Designing an antibody against a DUF2093 domain-containing protein

The target was a DUF2093 domain-containing protein, and the sequence used may represent just one domain of it. The binding site took in a loop near its N-terminus, several neighbouring strands and a little of a helix, a surface rich in charged side chains.

Target sequence: MNRFEGSGNREAKIRYLDGDFQIVLPGSHVTCATSGKLIPLDELRYWSVARQEPYADAEASFEGDKRAGILPNQRR

The starting binder was an antibody Fv: VH: EVQLQQSGTVLARPGASVKMSCEASGYDFTYSDMHWVKQRPGQGLEWIGAIYPYDGETSYIQKFKGKAKLTAVTSTTSVYMELSSLTNEDSAVYYCTLEIGHMGLQYWGQGTLVTVSA VL: EIVLTQSPVTLSVTPGDSVSLSCRASRDVELDLHWFQQTSHESPRLLIKYAEILQSGIPSRFSGSGSGTDFTLSINSVETEDFGMYFCQQDFSLPITFGGGTKLEIK

Structure prediction before any mutation:
Amino acid sequence: MNRFEGSGNREAKIRYLDGDFQIVLPGSHVTCATSGKLIPLDELRYWSVARQEPYADAEASFEGDKRAGILPNQRR
Amino acid sequence: EVQLQQSGTVLARPGASVKMSCEASGYDFTYSDMHWVKQRPGQGLEWIGAIYPYDGETSYIQKFKGKAKLTAVTSTTSVYMELSSLTNEDSAVYYCTLEIGHMGLQYWGQGTLVTVSA
Amino acid sequence: EIVLTQSPVTLSVTPGDSVSLSCRASRDVELDLHWFQQTSHESPRLLIKYAEILQSGIPSRFSGSGSGTDFTLSINSVETEDFGMYFCQQDFSLPITFGGGTKLEIK
């Protein structure tokens, strides 16, 4: 895997897991899937394993669940 | 609210050059690659190349090296593609498309139609 | 350059039928295979990323499977809005390439 690799200002490619994540391609940040906000890797706390998406904060994570139809009070 | 707005239809003569634009908004333009894709009428999709606005680094598929030239202007969050030495084979719709965060080419411009005729 | 071969070229079905579209890569692309839909006069629309992850807003009747060189897009109970072109795309290595497409049309 070598596409767009190794730039100091390039986005990391991450594999999201339950409780952790693995760096597939190095980078300084990821991009919040719902807000578009850049998230430094050392500040990354929220993500969806099923959607493989990071989120900037709890509100963004909630918005991600809402768009996917997974909210606690919604029928699927 | 990611939006990619492309410039309008171009009529060109063989041997000329055309320069088209893709104006981007709603995301951090500097740190996302912008891609360009060609589609001839009734045909499939063909990747041309991409540009990284931060440093202007480009990549092209071999057949478009020397044919297409990508540039980026951060102050207007715009990418430009110039096609040179036009022939009838260049008559197509050209899309700019964007992948944010390794999440796939989710955002597409509306396309620019280029028609090359004598 | 990685060649993506889609089959069949055309698939004629009646609404309500379930279908599978095939994409075969000339080399191992791991999971870096994505699916697009294109209806007449519109830009391509991302359906599935990384072989099996459904994009937000895409109906659950669409699904993807496969890895390596053989990939499948499945549509469970085709609806009238599903008719159009379907393309697979890889970004495992540059250059990015697309398959030739499968046309899903009404019988």

All structures and binding outcomes here were computational predictions, and none came from an assay. Numbering runs sequentially along each chain. Antibody residues are marked heavy or light, and all others belong to the target. Each variant was built on the running best and compared with it.

Variant 1. Changing light Asp32 to Glu, in CDR-L1, was expected to leave binding as it was. Both acids formed a salt bridge with target Lys13, whose flexible side chain could presumably accommodate the extra length. The starting design remained the running best.

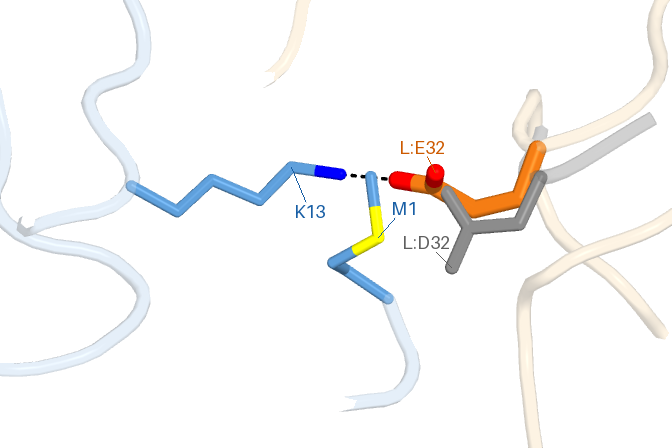
Light Asp32 to Glu beside target Met1 and Lys13, with the old side chain in gray, the new one in orange and target residues in blue. The close-ups each come from a single predicted structure, whose polar contacts are dashed; the text goes by what most predictions agree on, which may be fewer bonds.

Variant 2. Predicted binding after heavy Ser59 to Gly, in CDR-H2, was about the same. The serine had only grazed target Phe4, and glycine made no lasting contact, so there was probably little to lose. The change was not kept.

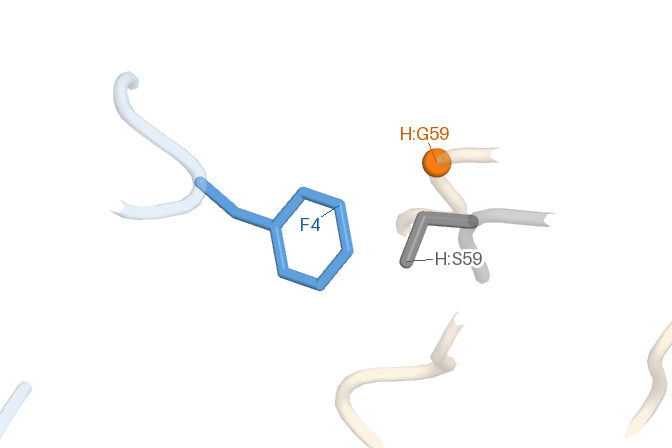
Heavy Ser59 to Gly near target Phe4.

Variant 3. With heavy Gly101 to Lys, in CDR-H3, modelled binding weakened sharply. The glycine had lain just against target Glu11 and Thr31, and the variant could not be placed on the target with confidence. A long side chain may not have fitted there, or the loop may have needed glycine's flexibility. Glycine stayed.

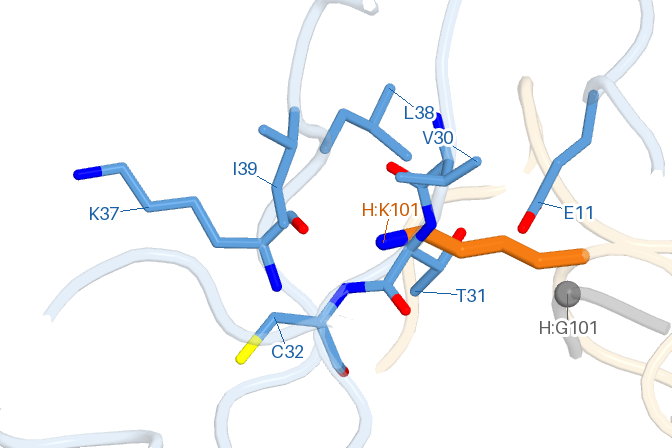
Heavy Gly101 to Lys, laid onto the earlier design's pose, with target Glu11, Thr31 and their neighbours.

Variant 4. Once heavy Tyr54 to Asn (CDR-H2) and light Ile53 to Trp (CDR-L2) were in the sequence, predicted affinity was lower. The tyrosine had packed against and hydrogen-bonded to target Asn9, while the isoleucine had rested on Arg51 and Gln52. No reliable binding pose emerged, and the loss could not be assigned to either change alone. Both were dropped.

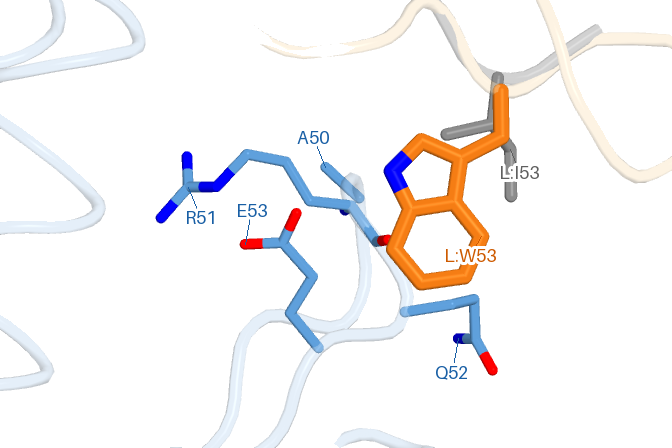
Light Ile53 to Trp, laid onto the earlier design's pose, beside target Ala50, Arg51, Gln52 and Glu53.

Variant 5. The calculations indicated that heavy His102 to Trp, in CDR-H3, favored complex formation. Histidine had packed against target Lys13 and hydrogen-bonded to the backbone of Glu11. Tryptophan kept those contacts, reached Met1, Arg3 and Leu25, and added a hydrogen bond to the Ala12 backbone. Its broader ring probably covered nonpolar surface that histidine had left exposed. This became the running best.

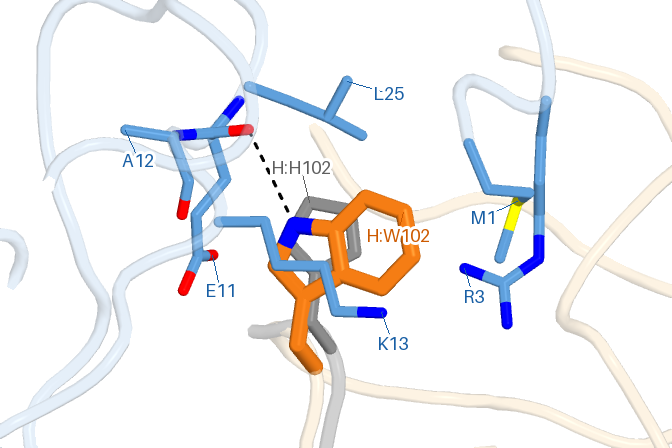
Heavy His102 to Trp among target Met1, Arg3, Glu11, Ala12, Lys13 and Leu25.

Variant 6. Heavy Ile100 to Thr, in CDR-H3, was predicted to be detrimental to binding. Isoleucine had packed against target Thr31, which the smaller, more polar threonine only brushed. A new hydrogen bond from the heavy Gly101 backbone to Glu11 apparently could not make up for the lost packing. Isoleucine stayed.

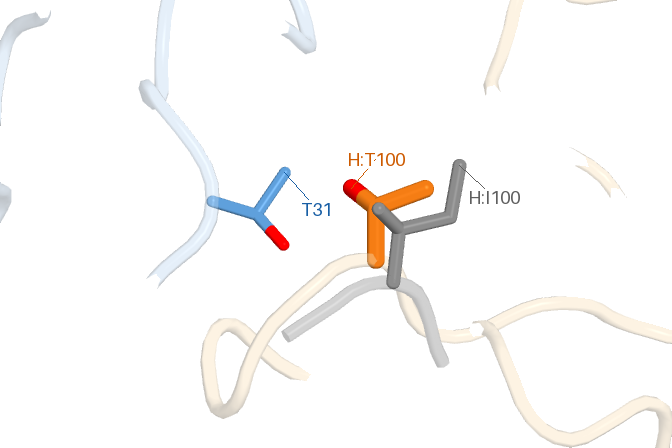
Heavy Ile100 to Thr beside target Thr31.

Variant 7. Changing heavy Asp33 to Asn, in CDR-H1, was expected to weaken binding. The amide still lay against target Phe4 but could not form the salt bridge to Arg10, and heavy Asp55 also lost its hydrogen bond to Ser7. Since Asp and Asn are nearly the same shape, the charge was probably what mattered. The change was discarded.

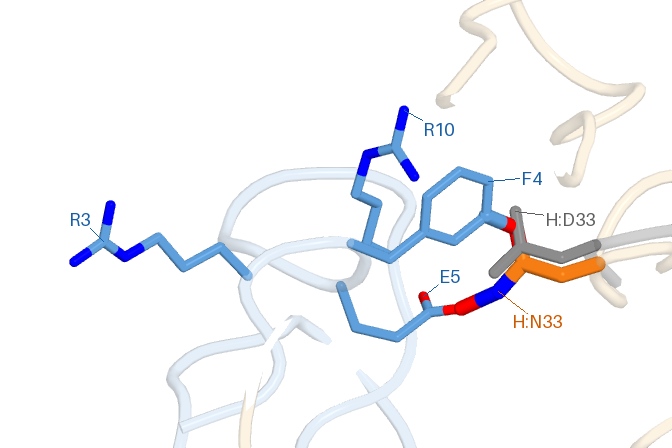
Heavy Asp33 to Asn with target Arg3, Phe4, Glu5 and Arg10.

Variant 8. Computed binding after heavy Tyr54 to Leu was essentially unchanged. Leucine still packed against target Asn9 but gave up the tyrosine's hydrogen bond to it and the contact with Gly8. Elsewhere, heavy Trp102 picked up Asn2. The hydrogen bond seemed dispensable when a sizeable side chain still covered Asn9. The running best kept tyrosine.

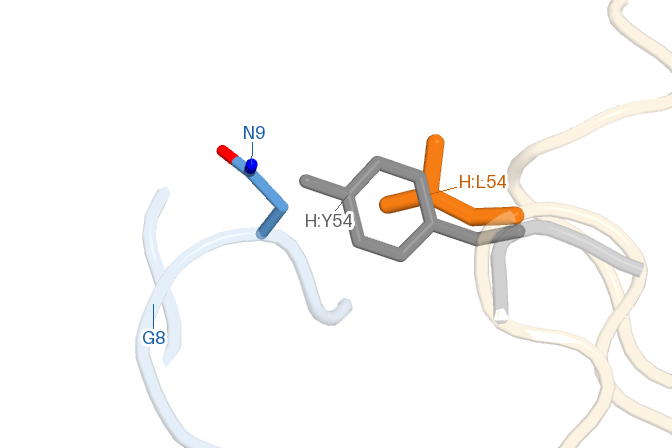
Heavy Tyr54 to Leu beside target Gly8 and Asn9.

Variant 9. With heavy Glu99 to Asp, in CDR-H3, predicted binding held steady. The shorter acid lost the salt bridge to target Arg3 and found no other stable partner. The contacts did not explain why this cost so little, though light Asp91, which also paired with Arg3, may have sufficed. Glutamate stayed.

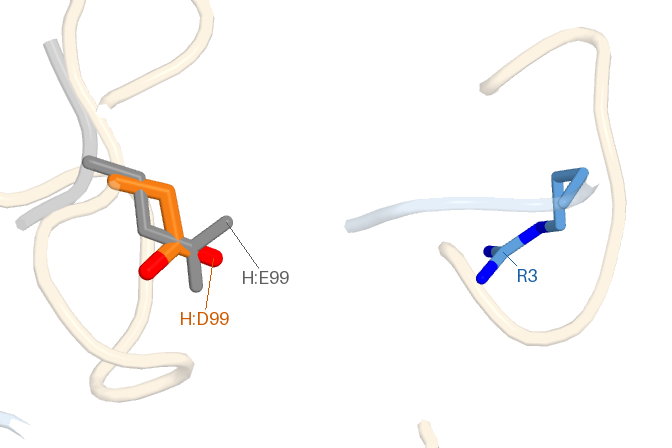
Heavy Glu99 to Asp near target Arg3.

Variant 10. Once light Leu94 to Asn was in CDR-L3, modelled affinity was about the same. Leucine had packed against target Arg3, whereas asparagine only skimmed Asn2 and Arg3. Heavy Ala50 also lost contact with Phe4, and heavy Asp55 its hydrogen bond to Ser7. These losses had no evident cost, but the change was not carried forward.

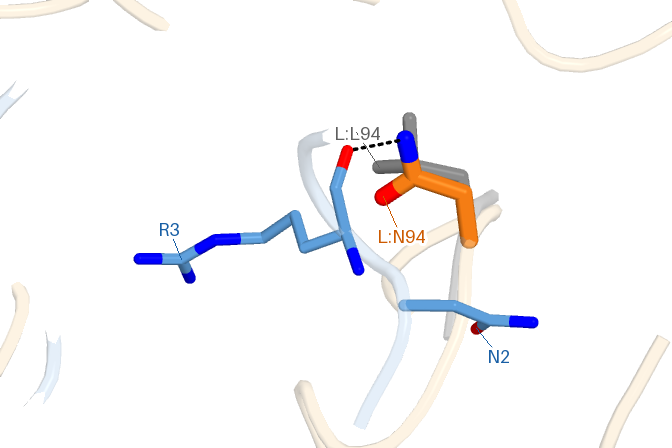
Light Leu94 to Asn beside target Asn2 and Arg3.

Variant 11. The calculations indicated that heavy Glu57 to Lys, in CDR-H2, favored binding. In the running best, the glutamate had packed against target Phe4 and hydrogen-bonded to Ser7. Lysine bonded to the backbone of Glu5 instead, plausibly because its long, amine-tipped side chain could reach a carbonyl there. Heavy Tyr52 gained contact with Phe4 as heavy Ala50 lost it, and light Leu94 reached Met1. This became the running best.

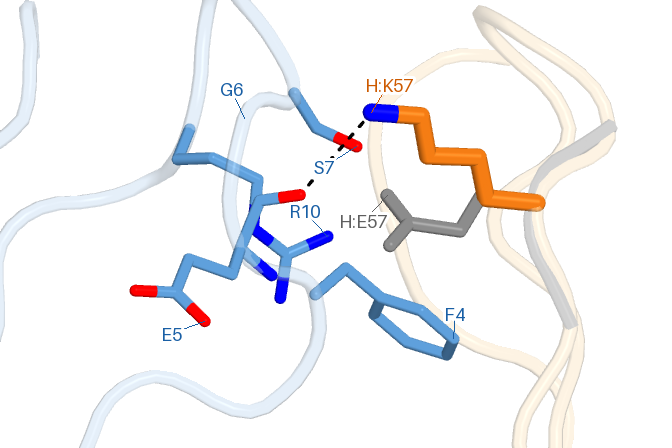
Heavy Glu57 to Lys with target Phe4, Glu5, Gly6, Ser7 and Arg10.

Variant 12. Light Asp32 to Ser was predicted to be detrimental to binding. The salt bridge with target Lys13 gave way to a glancing contact, and light Leu94 lost Met1. Given that glutamate had been tolerated here, the position appeared to need a negative charge more than a particular length. Aspartate stayed.

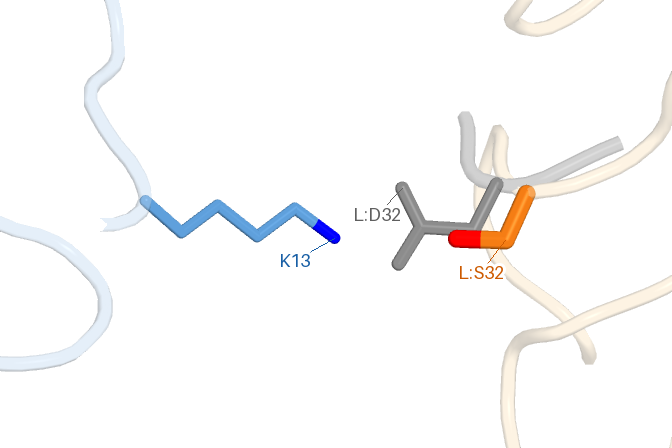
Light Asp32 to Ser beside target Lys13.

Variant 13. Changing heavy Lys57 to His was expected to weaken binding. Histidine lost the hydrogen bond to the target Glu5 backbone and made no stable contact of its own. Heavy Tyr52 also lost its packing against Phe4 and its bond to the Gly8 backbone. The shorter, mostly neutral ring probably lacked the reach to hold this loop, so lysine was retained.

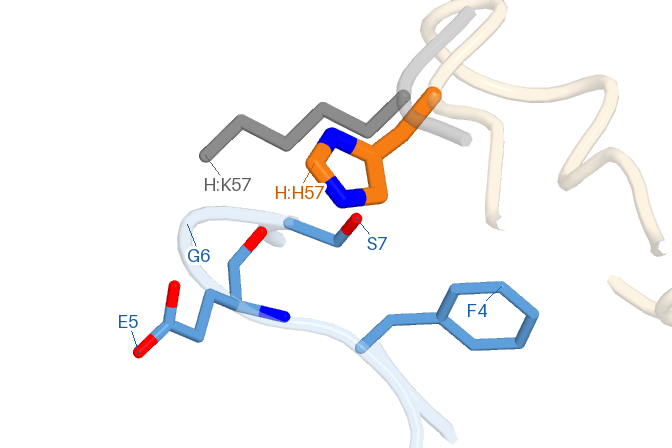
Heavy Lys57 to His near target Phe4, Glu5, Gly6 and Ser7.

Variant 14. Predicted binding after heavy Asp55 to Ser, in CDR-H2, was reduced. Serine touched target Ser7 without making the aspartate's hydrogen bond, while heavy Tyr27 gained contact with Gly36. A carboxylate may simply have been the better partner for Ser7, although variant 10 had lost the same bond without penalty. Aspartate stayed.

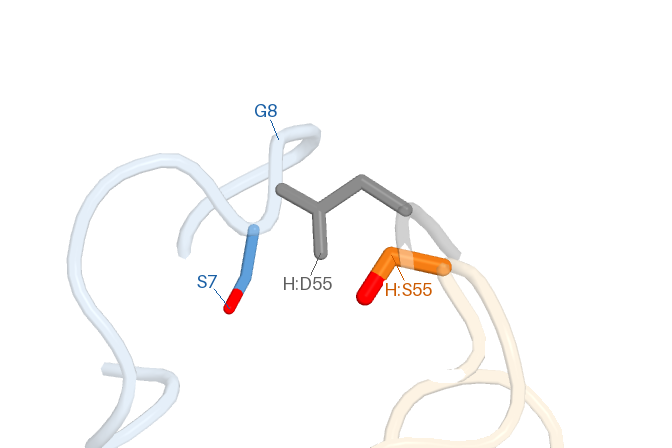
Heavy Asp55 to Ser beside target Ser7 and Gly8.

Variant 15. With light Tyr50 to Phe, in CDR-L2, computed binding weakened. Tyrosine had packed against target Lys13, but phenylalanine held no steady contact. The two differ only by a hydroxyl, which may have helped seat the ring on this polar surface, although no hydrogen bond was seen to support that idea. The change was dropped.

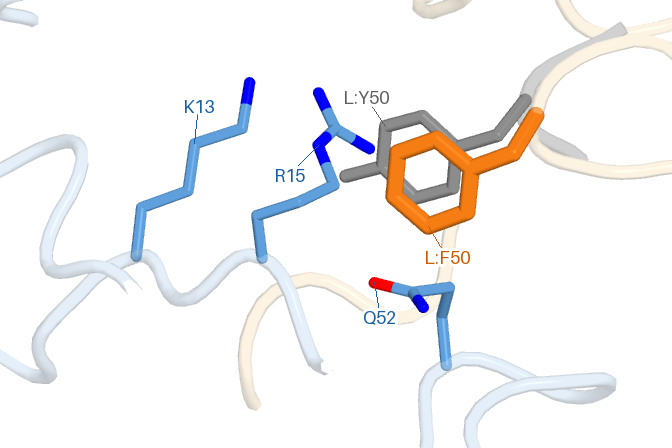
Light Tyr50 to Phe with target Lys13, Arg15 and Gln52.

Variant 16. Once heavy Met103 to Gln (CDR-H3) and light Ser93 to Asn (CDR-L3) were in the sequence, predicted affinity was higher. Methionine had packed against target Ala33, whereas glutamine used its amide to hydrogen-bond to the Gln52 backbone. The serine had grazed Met1, and asparagine made no lasting contact. The new bond was a plausible source of the gain, but neither change was tested alone. Both entered the running best.

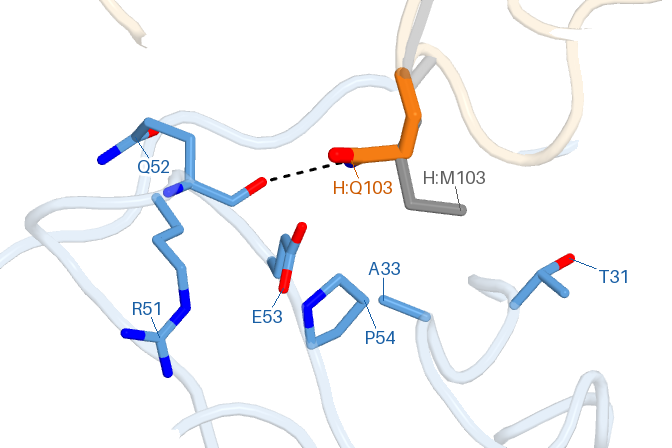
Heavy Met103 to Gln among target Thr31, Ala33, Arg51, Gln52, Glu53 and Pro54.

Variant 17. The calculations indicated that heavy Asp55 to Trp strongly disfavored complex formation. In place of the hydrogen bond to target Ser7, tryptophan packed against Phe4, Asn9, Arg10 and His29, and the antibody shifted on the target. Heavy Tyr27 and heavy Trp102 gained contacts, but heavy Tyr31 left Asn9 and His29, and heavy Asp33 lost its salt bridge to Arg10. The bulky ring seemed to make room for itself at the expense of more valuable interactions. It was not kept.

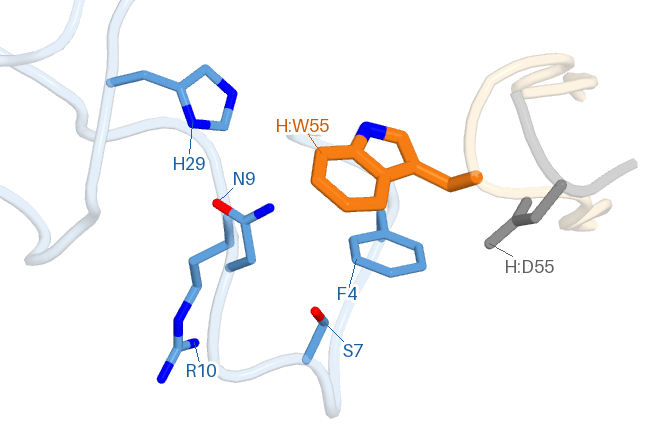
Heavy Asp55 to Trp, with the old binder laid onto the new pose, among target Phe4, Ser7, Asn9, Arg10 and His29.

Variant 18. Together, heavy Lys57 to Asp and heavy Trp102 to Asn were predicted to be highly detrimental to binding. Aspartate lost the bond to the target Glu5 backbone and only brushed Phe4. Asparagine still touched Lys13 and bonded to the backbone of Ala12 instead of Glu11, but no longer covered Arg3 or Leu25. Heavy Tyr31 also lost His29 and Leu38, and heavy His35 its hydrogen bond to Arg3. Each change removed a previously favorable side chain, though their shares of the loss could not be separated. Both were discarded.

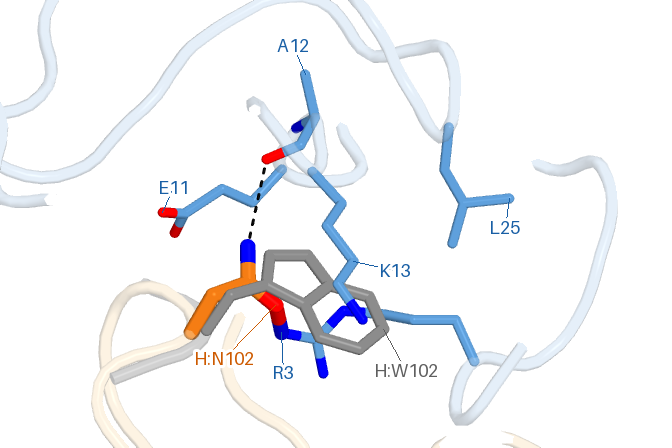
Heavy Trp102 to Asn with target Arg3, Glu11, Ala12, Lys13 and Leu25.

The best design overall was variant 16, which carried heavy Glu57 to Lys, heavy His102 to Trp, heavy Met103 to Gln and light Ser93 to Asn. It had a confidently modelled interface and was predicted to bind far better than the starting design.

Final sequence: VH: EVQLQQSGTVLARPGASVKMSCEASGYDFTYSDMHWVKQRPGQGLEWIGAIYPYDGKTSYIQKFKGKAKLTAVTSTTSVYMELSSLTNEDSAVYYCTLEIGWQGLQYWGQGTLVTVSA VL: EIVLTQSPVTLSVTPGDSVSLSCRASRDVELDLHWFQQTSHESPRLLIKYAEILQSGIPSRFSGSGSGTDFTLSINSVETEDFGMYFCQQDFNLPITFGGGTKLEIK

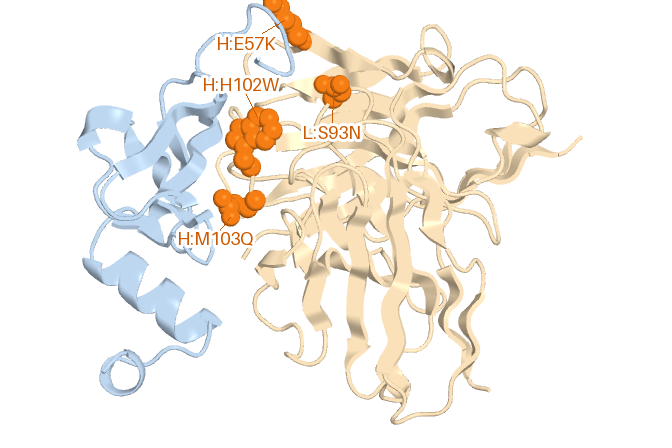
The whole final complex, with the target in pale blue, the binder in pale orange and the side chains that differ from the start as orange spheres.

For this target, the predictions favored acids facing its basic residues: Asp at heavy 33 for Arg10, and Asp or Glu at light 32 for Lys13. In CDR-H3 they favored a large aromatic at heavy 102, spanning Arg3, Lys13 and Leu25, and a nonpolar Ile at heavy 100 against Thr31. The target's backbone offered further holds, at Glu5 for a long Lys at heavy 57 and at Gln52 for Gln at heavy 103, the latter supported only alongside Asn at light 93. Asp was preferred at heavy 55 and Tyr at light 50, while heavy 54, 59 and 99 and light 94 each tolerated a substitution.

The predictions argued against neutralizing the acids at heavy 33 and light 32, shortening the lysine at heavy 57, replacing heavy Gly101 with a long charged residue, or putting a bulky ring at heavy 55. Added size was favored where it extended the existing interface, and disfavored where it displaced established contacts.